The target was a DNA alkylation repair protein from Bacillaceae.

Target sequence: MSEQVSKLKALFDENKNAANAGPMEAYMKHHFPFLGIKAPERTRLTRQFLNETAIHKGKTLPVSFLKELWALPEREYHYTAIDFTQRMHKVYEKEHLPFFEELIVTNSWWDSVDGLAPNVLGPYFKAYPDRLHHADKWALHENMWLRRTAILYQLKEKEQTDEERLFRYCRQNAQDPEFFIRKAIGWALREYSKTKPEPVENFIEKESLSNLSKREGLKQIQRVKKECSW

Starting nanobody, numbered sequentially along the chain: QVQLVESGGGVVQPGRSLRLSCAASGFFSDDDNSGWYRQAPGKQRELVAYISDDEDDIRYADSVKGRFTISRDNSKNTMYLQMNSLKPEDTAVYYCARFTGGFYFDLYWGQGTQVTVSS

Predicted structure:
Amino acid sequence: MSEQVSKLKALFDENKNAANAGPMEAYMKHHFPFLGIKAPERTRLTRQFLNETAIHKGKTLPVSFLKELWALPEREYHYTAIDFTQRMHKVYEKEHLPFFEELIVTNSWWDSVDGLAPNVLGPYFKAYPDRLHHADKWALHENMWLRRTAILYQLKEKEQTDEERLFRYCRQNAQDPEFFIRKAIGWALREYSKTKPEPVENFIEKESLSNLSKREGLKQIQRVKKECSW
Amino acid sequence: QVQLVESGGGVVQPGRSLRLSCAASGFFSDDDNSGWYRQAPGKQRELVAYISDDEDDIRYADSVKGRFTISRDNSKNTMYLQMNSLKPEDTAVYYCARFTGGFYFDLYWGQGTQVTVSS
């Protein structure tokens, strides 16, 4: 364990909270242990660590440090690894994609994938659009977390959303019985409808989506219609 | 800033009912999920009831199934726990909890309200 990871671990260990840890673990279906450190405190402790080590000031992504965090069991370290990776998006290189893929397919649950997709893969594919054929493959992949990433990486793109690609990935997964895929389709469509409600409404009407995907995808459109009615 | 305020606790005899309320203030989120937890003296805080933001996912601890009902009123940003057929084993401090949205979750607690069931 590197000196820097040991320092962060010592800082987080001093601030663990048993009253929070149990409920957090149960909420995540006991897939991961938790220290019980809530996001504001985790952000404060991470800032203290960065001020003391300056590891975030490097000109390259510190992949080895991030892999060490990812190897720790407690989920707060995984969130810290994702946040740090997002923070350093200006230093991404094309060759980082295998590392990002590793994060998607290991320690996988909805919380890590939902952090990675829009916040890491979104900026990555914006910087390297010639790599988008990987997202095309992910949309058809056997691993559902790669499929969910393909559906969600554009969540923050608003007007810059590649609508053809978004709708294609949703269509390709429309008959998937997996709850996390049906929910991802609904979420991606709901979010994009805040920018382009008519294309989304037409897509939902035309395509044979699950009831869950339709209901979730229409929520924003239906809320706006209700607010605009007399 | 989210603030959670419980009310409706008290002392009741076995077999009676209480209704707890949890009012949330501060920012408002479509994606927040909520629950009631309880903690008896010397024990860890345990889940009592959970309700999702759209009310499609409702769960209860086995010890309260059929007796307790969780609900929410999104227009008032308030969650409720109807507790029927109360037993001495239900005596605890009851906390409302909110799992806030975003790409991860974060956990918020109220201050707690005492429920005491004794003959």
């Amino acid at each position: 364990m590197s000196e820097q990871v040991s320092k962060l671990k010592a800082l987080f260990d001093e601030n663990k909270n048993a009253a929070n840890a149990g409920p957090m673990e149960a909420y995540m279906k006991h897939h991961f242990p938790f220290l019980g450190i809530k996001a504001p405190e985790r952000t404060r402790l991470t800032r203290q660590f960065l001020n003391e080590t300056a590891i975030h000031k490097g000109k390259t992504l510190p992949v080895s440090f991030l892999k060490e965090l990812w190897a720790l069991p407690e989920r707060e370290y995984h969130y810290t690894a994702i946040d740090f990776t997002q923070r350093m998006h200006k230093v991404y290189e094309k060759e980082h994609l295998p590392f990002f893929e590793e994060l998607i397919v290991t320690n996988s649950w909805w919380d890590s994938v939902d952090g990675l997709a829009p916040n890491v893969l979104g900026p990555y594919f914006k910087a390297y659009p010639d790599r988008l054929h990987h997202a095309d493959k992910w949309a058809l992949h056997e691993n559902m977390w790669l499929r969910r990433t393909a559906i969600l990486y554009q969540l923050k793109e608003k007007e810059q959303t590649d609508e053809e690609r978004l709708f294609r990935y949703c269509r390709q997964n429309a008959q998937d019985p997996e709850f996390f895929i049906r929910k991802a389709i609904g979420w991606a469509l709901r979010e994009y409808s805040k920018t382009k409600p008519e294309p989304v409404e037409n897509f939902i009407e035309k395509e044979s989506l699950s009831n869950l995907s339709k209901r979730e995808g229409l929520k924003q459109i239906q809320r706006v219609k209700k607010e605009c009615s007399w | 800033q989210v603030q959670l305020v419980e009310s409706g606790g008290g002392v009741v005899q076995p077999g009676r009912s209480l209704r707890l309320s949890c009012a949330a203030s501060g920012f408002f989120s479509d994606d927040d999920n909520s629950g009631w937890y309880r903690q008896a003296p010397g024990k860890q805080r345990e889940l009592v009831a959970y309700i999702s933001d759209d009310e499609d996912d409702i769960r209860y601890a086995d010890s309260v199934k059929g007796r307790f009902t969780i609900s929410r009123d999104n227009s008032k940003n308030t969650m409720y726990l109807q507790m029927n057929s109360l037993k001495p084993e239900d005596t605890a401090v009851y906390y409302c909890a909110r799992f806030t949205g975003g790409f991860y979750f974060d956990l918020y607690w109220g201050q707690g309200t005492q429920v005491t069931v004794s003959s």

All structures and outcomes below were predicted by a model, and none was verified by measurement.

The first candidate combined S52D and D54S in CDR2, which made for a better predicted binder. Binder S52 had no stable contact, whereas D52 formed a salt bridge with target K183, as did its neighbour D53. Binder D54 had placed a negative charge beside target E216, while S54 rested against that residue and K183. Both the new charge pairs and the reduced repulsion may have helped, and both swaps were carried forward.

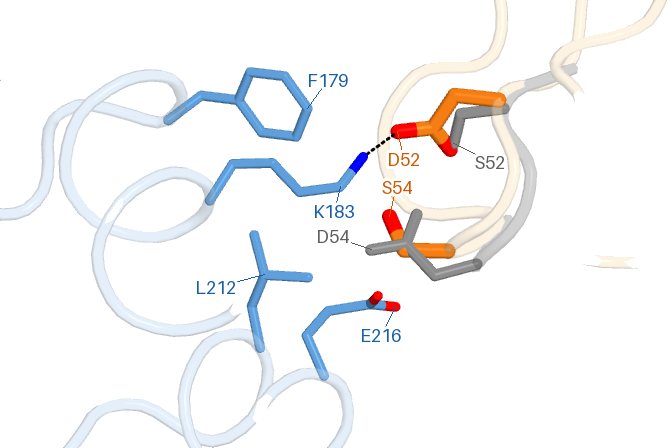
S52D and D54S, with the old binder overlaid on the new pose, old side chains gray, new ones orange, and target F179, K183, L212 and E216 blue. Dashes in these pictures mark polar contacts in a single prediction; some don't hold up in repeat predictions, and the text doesn't count them.

The CDR3 swap L107F was predicted to be strongly affinity-reducing. Binder L107 had lain against target M24 and hydrogen-bonded through its backbone to target K38. The variant could not be placed reliably, possibly because the ring was too bulky for this site.

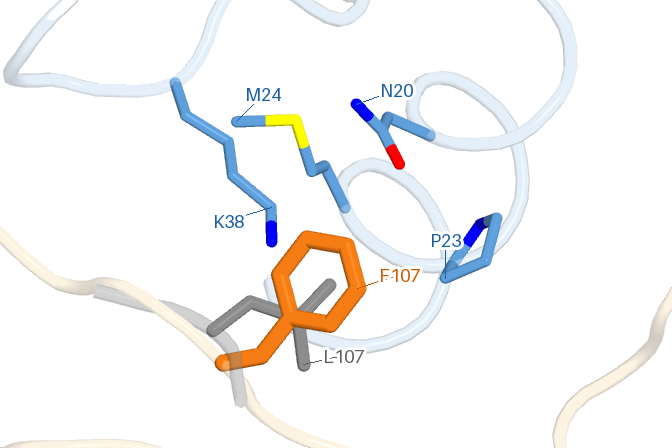
L107F with target N20, P23, M24 and K38.

With S54I in CDR2, modelled binding was far worse than that of the best design so far. Isoleucine still touched target K183, but binder D52 and D53 both lost their salt bridges to it. The branched side chain may have crowded these charge pairs.

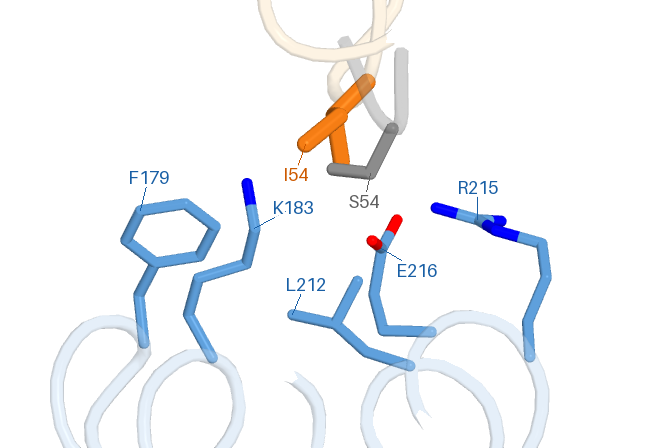
S54I with target F179, K183, L212, R215 and E216.

Taken alone, the CDR3 variant D106N was expected to bind less tightly than the best design so far. The residue lost its charge and shifted from target A39 to P40. Elsewhere, binder D57 left target F179 and paired with target K29. These mixed changes offered no clear cause.

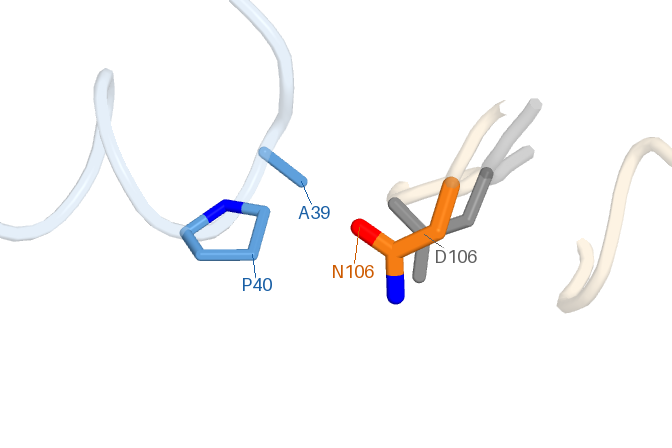
D106N with target A39 and P40.

F99Y in CDR3 diminished predicted binding. Either ring lay against target Y27, but binder R59 lost its hydrogen bond to that residue's backbone, and binder D57 lost contact with target F179. The added hydroxyl may have altered how the nanobody sat.

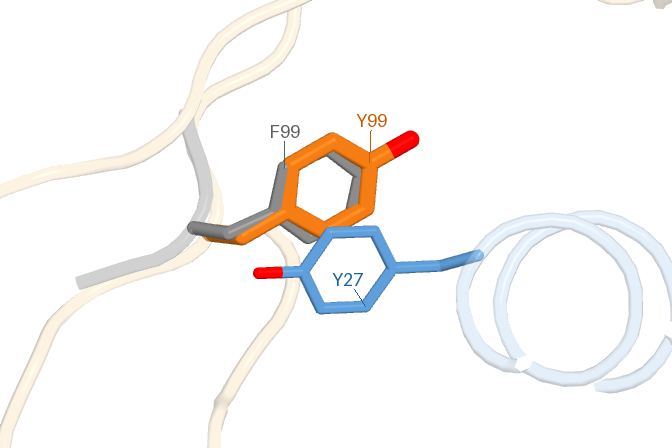
F99Y with target Y27.

The CDR2 swap D56E made for a far better binder in the model. Aspartate had touched target L212 and formed a salt bridge with target R215. Glutamate kept both interactions and added a salt bridge to target R182, probably because its extra methylene brought the carboxylate within reach of both arginines. The swap was carried forward.

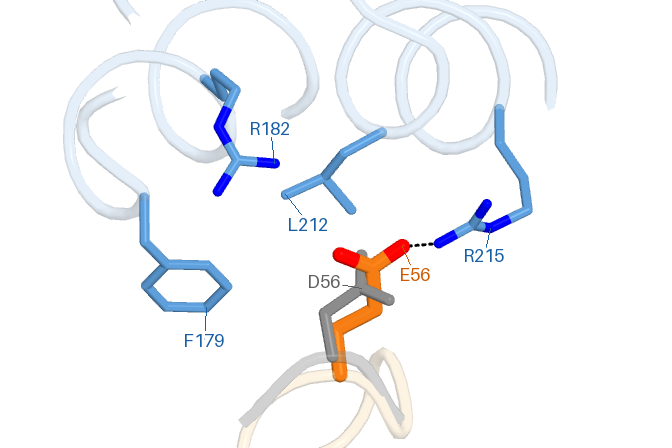
D56E with target F179, R182, L212 and R215.

A candidate pairing N33D in CDR1 with F99Y was classed as strongly affinity-reducing in the prediction. Both positions still touched target Y27, and binder residue 33 kept its hydrogen bond to it, while framework L47 lost contact with target A26. F99Y had already been unfavourable alone, but the contacts did not explain so large a decline.

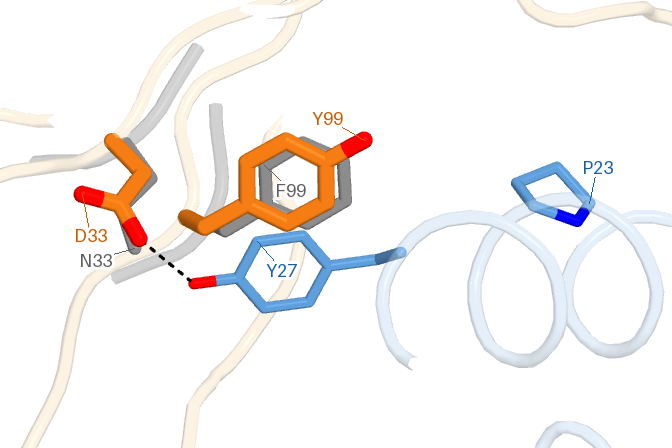
N33D and F99Y with target P23 and Y27.

For E56L, computed binding fell below that of the best design so far. Leucine preserved the contact with target L212 but gave up the salt bridges to R182 and R215, suggesting that hydrophobic contact could not replace the charge pairing.

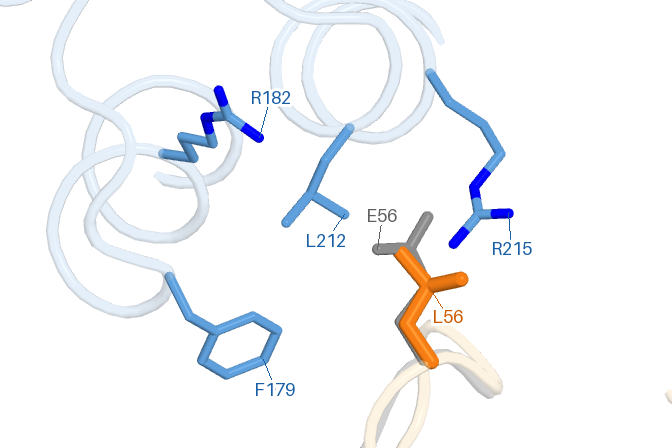
E56L with target F179, R182, L212 and R215.

On its own, F105N in CDR3 was expected to leave the nanobody bound far less tightly. Binder F105 had nestled among target M24, Y27, M28 and F34, and the variant yielded no dependable binding geometry. A small polar amide was presumably a poor match for this hydrophobic patch.

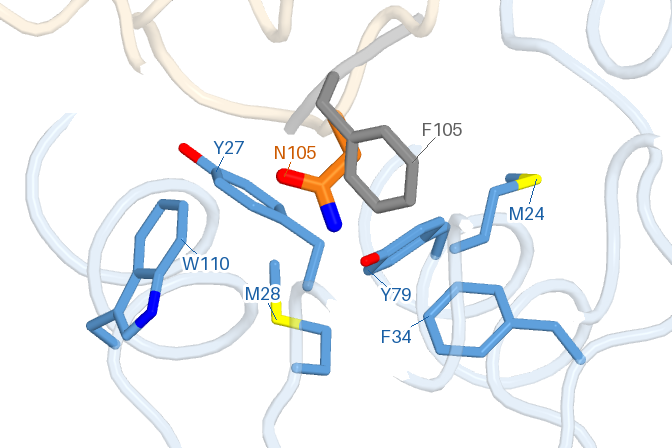
F105N with target M24, Y27, M28, F34, Y79 and W110.

S54Q sharply diminished modelled binding. Serine had rested on target K183, whereas glutamine reached target L212 and hydrogen-bonded to R215 and E216. However, binder D52 lost its salt bridge to target K183, and binder E56 lost contact with target L212. The new bonds apparently did not make up for the displaced interactions.

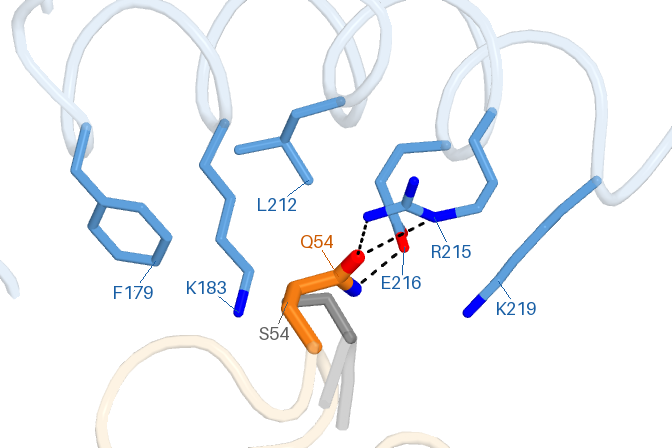
S54Q with target F179, K183, L212, R215, E216 and K219.

Y50F in CDR2 made for a binder of essentially unchanged predicted strength. Both rings lay against target Y27, which suggested that the hydroxyl of binder Y50 contributed little. The swap was not carried forward.

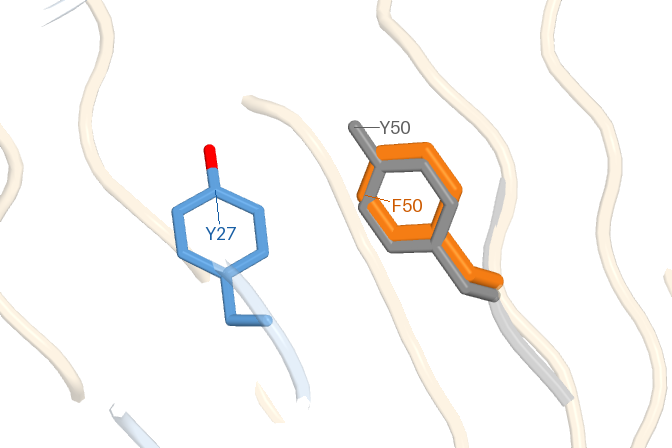
Y50F with target Y27.

F99W was computed to be strongly affinity-reducing. Binder F99 had sat against target Y27, but no trustworthy arrangement emerged with tryptophan. Together with the tyrosine result, this suggested little room for anything larger than phenylalanine.

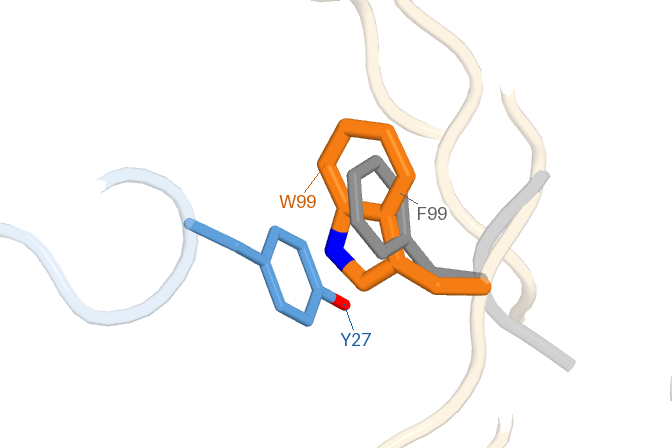
F99W overlaid on the earlier design's pose, with target Y27.

With E56D and the CDR3 swap T100V together, predicted binding was far worse than that of the best design so far. Shortening binder residue 56 removed its contacts with target R182, R215 and L212, while residue 100 had no lasting target contact in either form. The lost reach fitted the earlier results at position 56, although an effect of T100V could not be excluded.

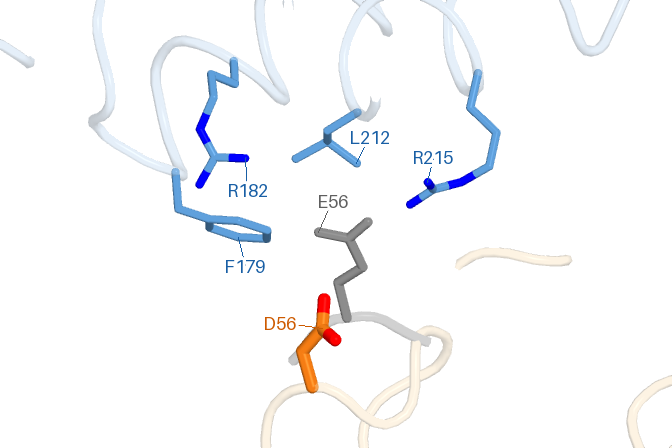
E56D with target F179, R182, L212 and R215.

Taken alone, the S54E variant was expected to bind far less tightly. Glutamate traded serine's contact with target K183 for salt bridges to R215 and K219, but lay near the target's negatively charged E216. As with isoleucine and glutamine here, binder D52 lost its salt bridge to target K183, pointing to a shared cost of larger side chains.

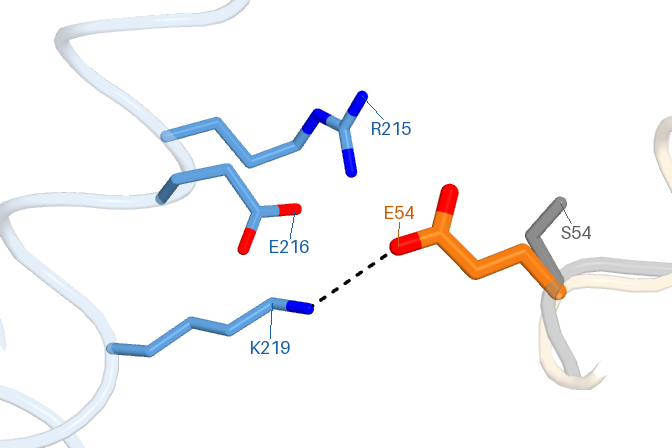
S54E with target R215, E216 and K219, the old binder overlaid on the new pose.

F103P in CDR3 enhanced predicted binding. Phenylalanine had contacted target D114, P118, N119, K156 and W187, whereas proline only grazed target R42. The adjacent binder Y104, however, gained a hydrogen bond to the backbone of target Y79. Proline restricts the backbone and may have held the loop in a more suitable shape. The swap was carried forward.

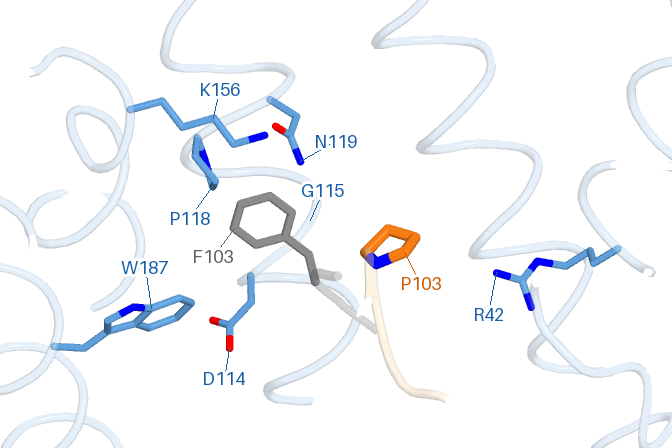
F103P with target R42, D114, G115, P118, N119, K156 and W187.

Combining D53Q in CDR2 with P103E made for a far worse modelled binder. Binder Q53 escaped the repulsion from target E216 and hydrogen-bonded to it and to K219, but gave up the salt bridge to target K183. Binder E103 gained a hydrogen bond to target N119 and a salt bridge to K156. Losing the charge pair, the proline's rigidity or both may have outweighed these gains.

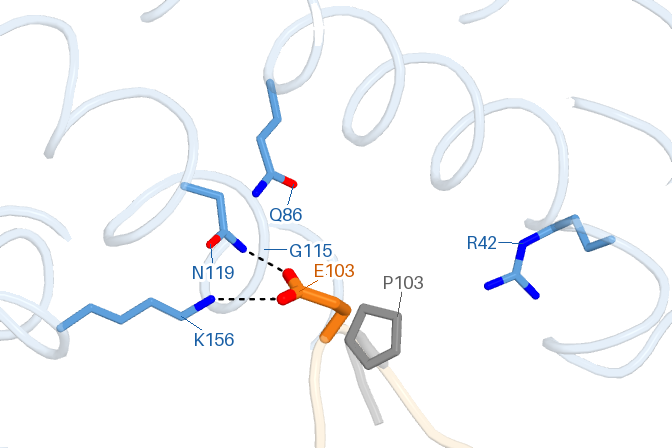
P103E with target R42, Q86, G115, N119 and K156.

The best design overall carried S52D, D54S, D56E and F103P. Its interface was modelled with confidence, and it was predicted to bind far better than the starting nanobody.

Final sequence: QVQLVESGGGVVQPGRSLRLSCAASGFFSDDDNSGWYRQAPGKQRELVAYIDDSEEDIRYADSVKGRFTISRDNSKNTMYLQMNSLKPEDTAVYYCARFTGGPYFDLYWGQGTQVTVSS

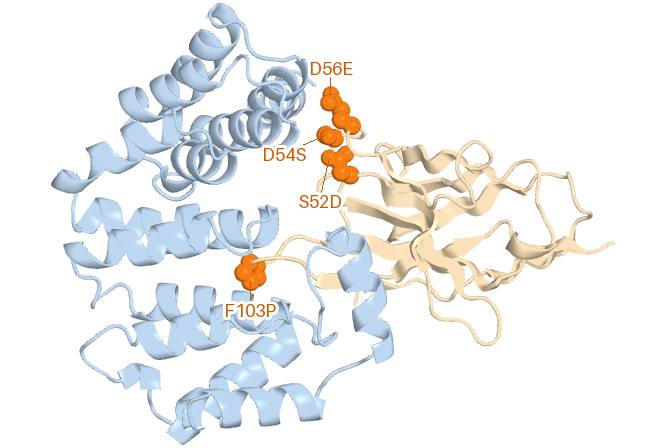
The whole final complex, with the target pale blue, the binder pale orange and side chains that differ from the start as orange spheres.

Taken together, the predictions favoured an acidic CDR2 matched to the target's basic residues. Binder D52 and D53 paired with target K183, and position 56 did best with glutamate, which was long enough to reach target R182 and R215. Between them, position 54 favoured a small serine.

The predictions also favoured aromatic contact around target Y27, with phenylalanine at binder positions 99 and 105 and either tyrosine or phenylalanine at 50. The preferred CDR3 held proline at 103, aspartate at 106 and leucine at 107. Binder Y104, against target Y79, I82 and D83, and framework Y37 and W109, against target P23, also supported the interface but were never varied.

By the same predictions, the changes to avoid were added bulk at binder positions 54, 99 and 107, a small polar residue at 105, and a shorter or uncharged one at 56. New hydrogen bonds and salt bridges did not improve modelled binding in any candidate that lost a charge pair with target K183.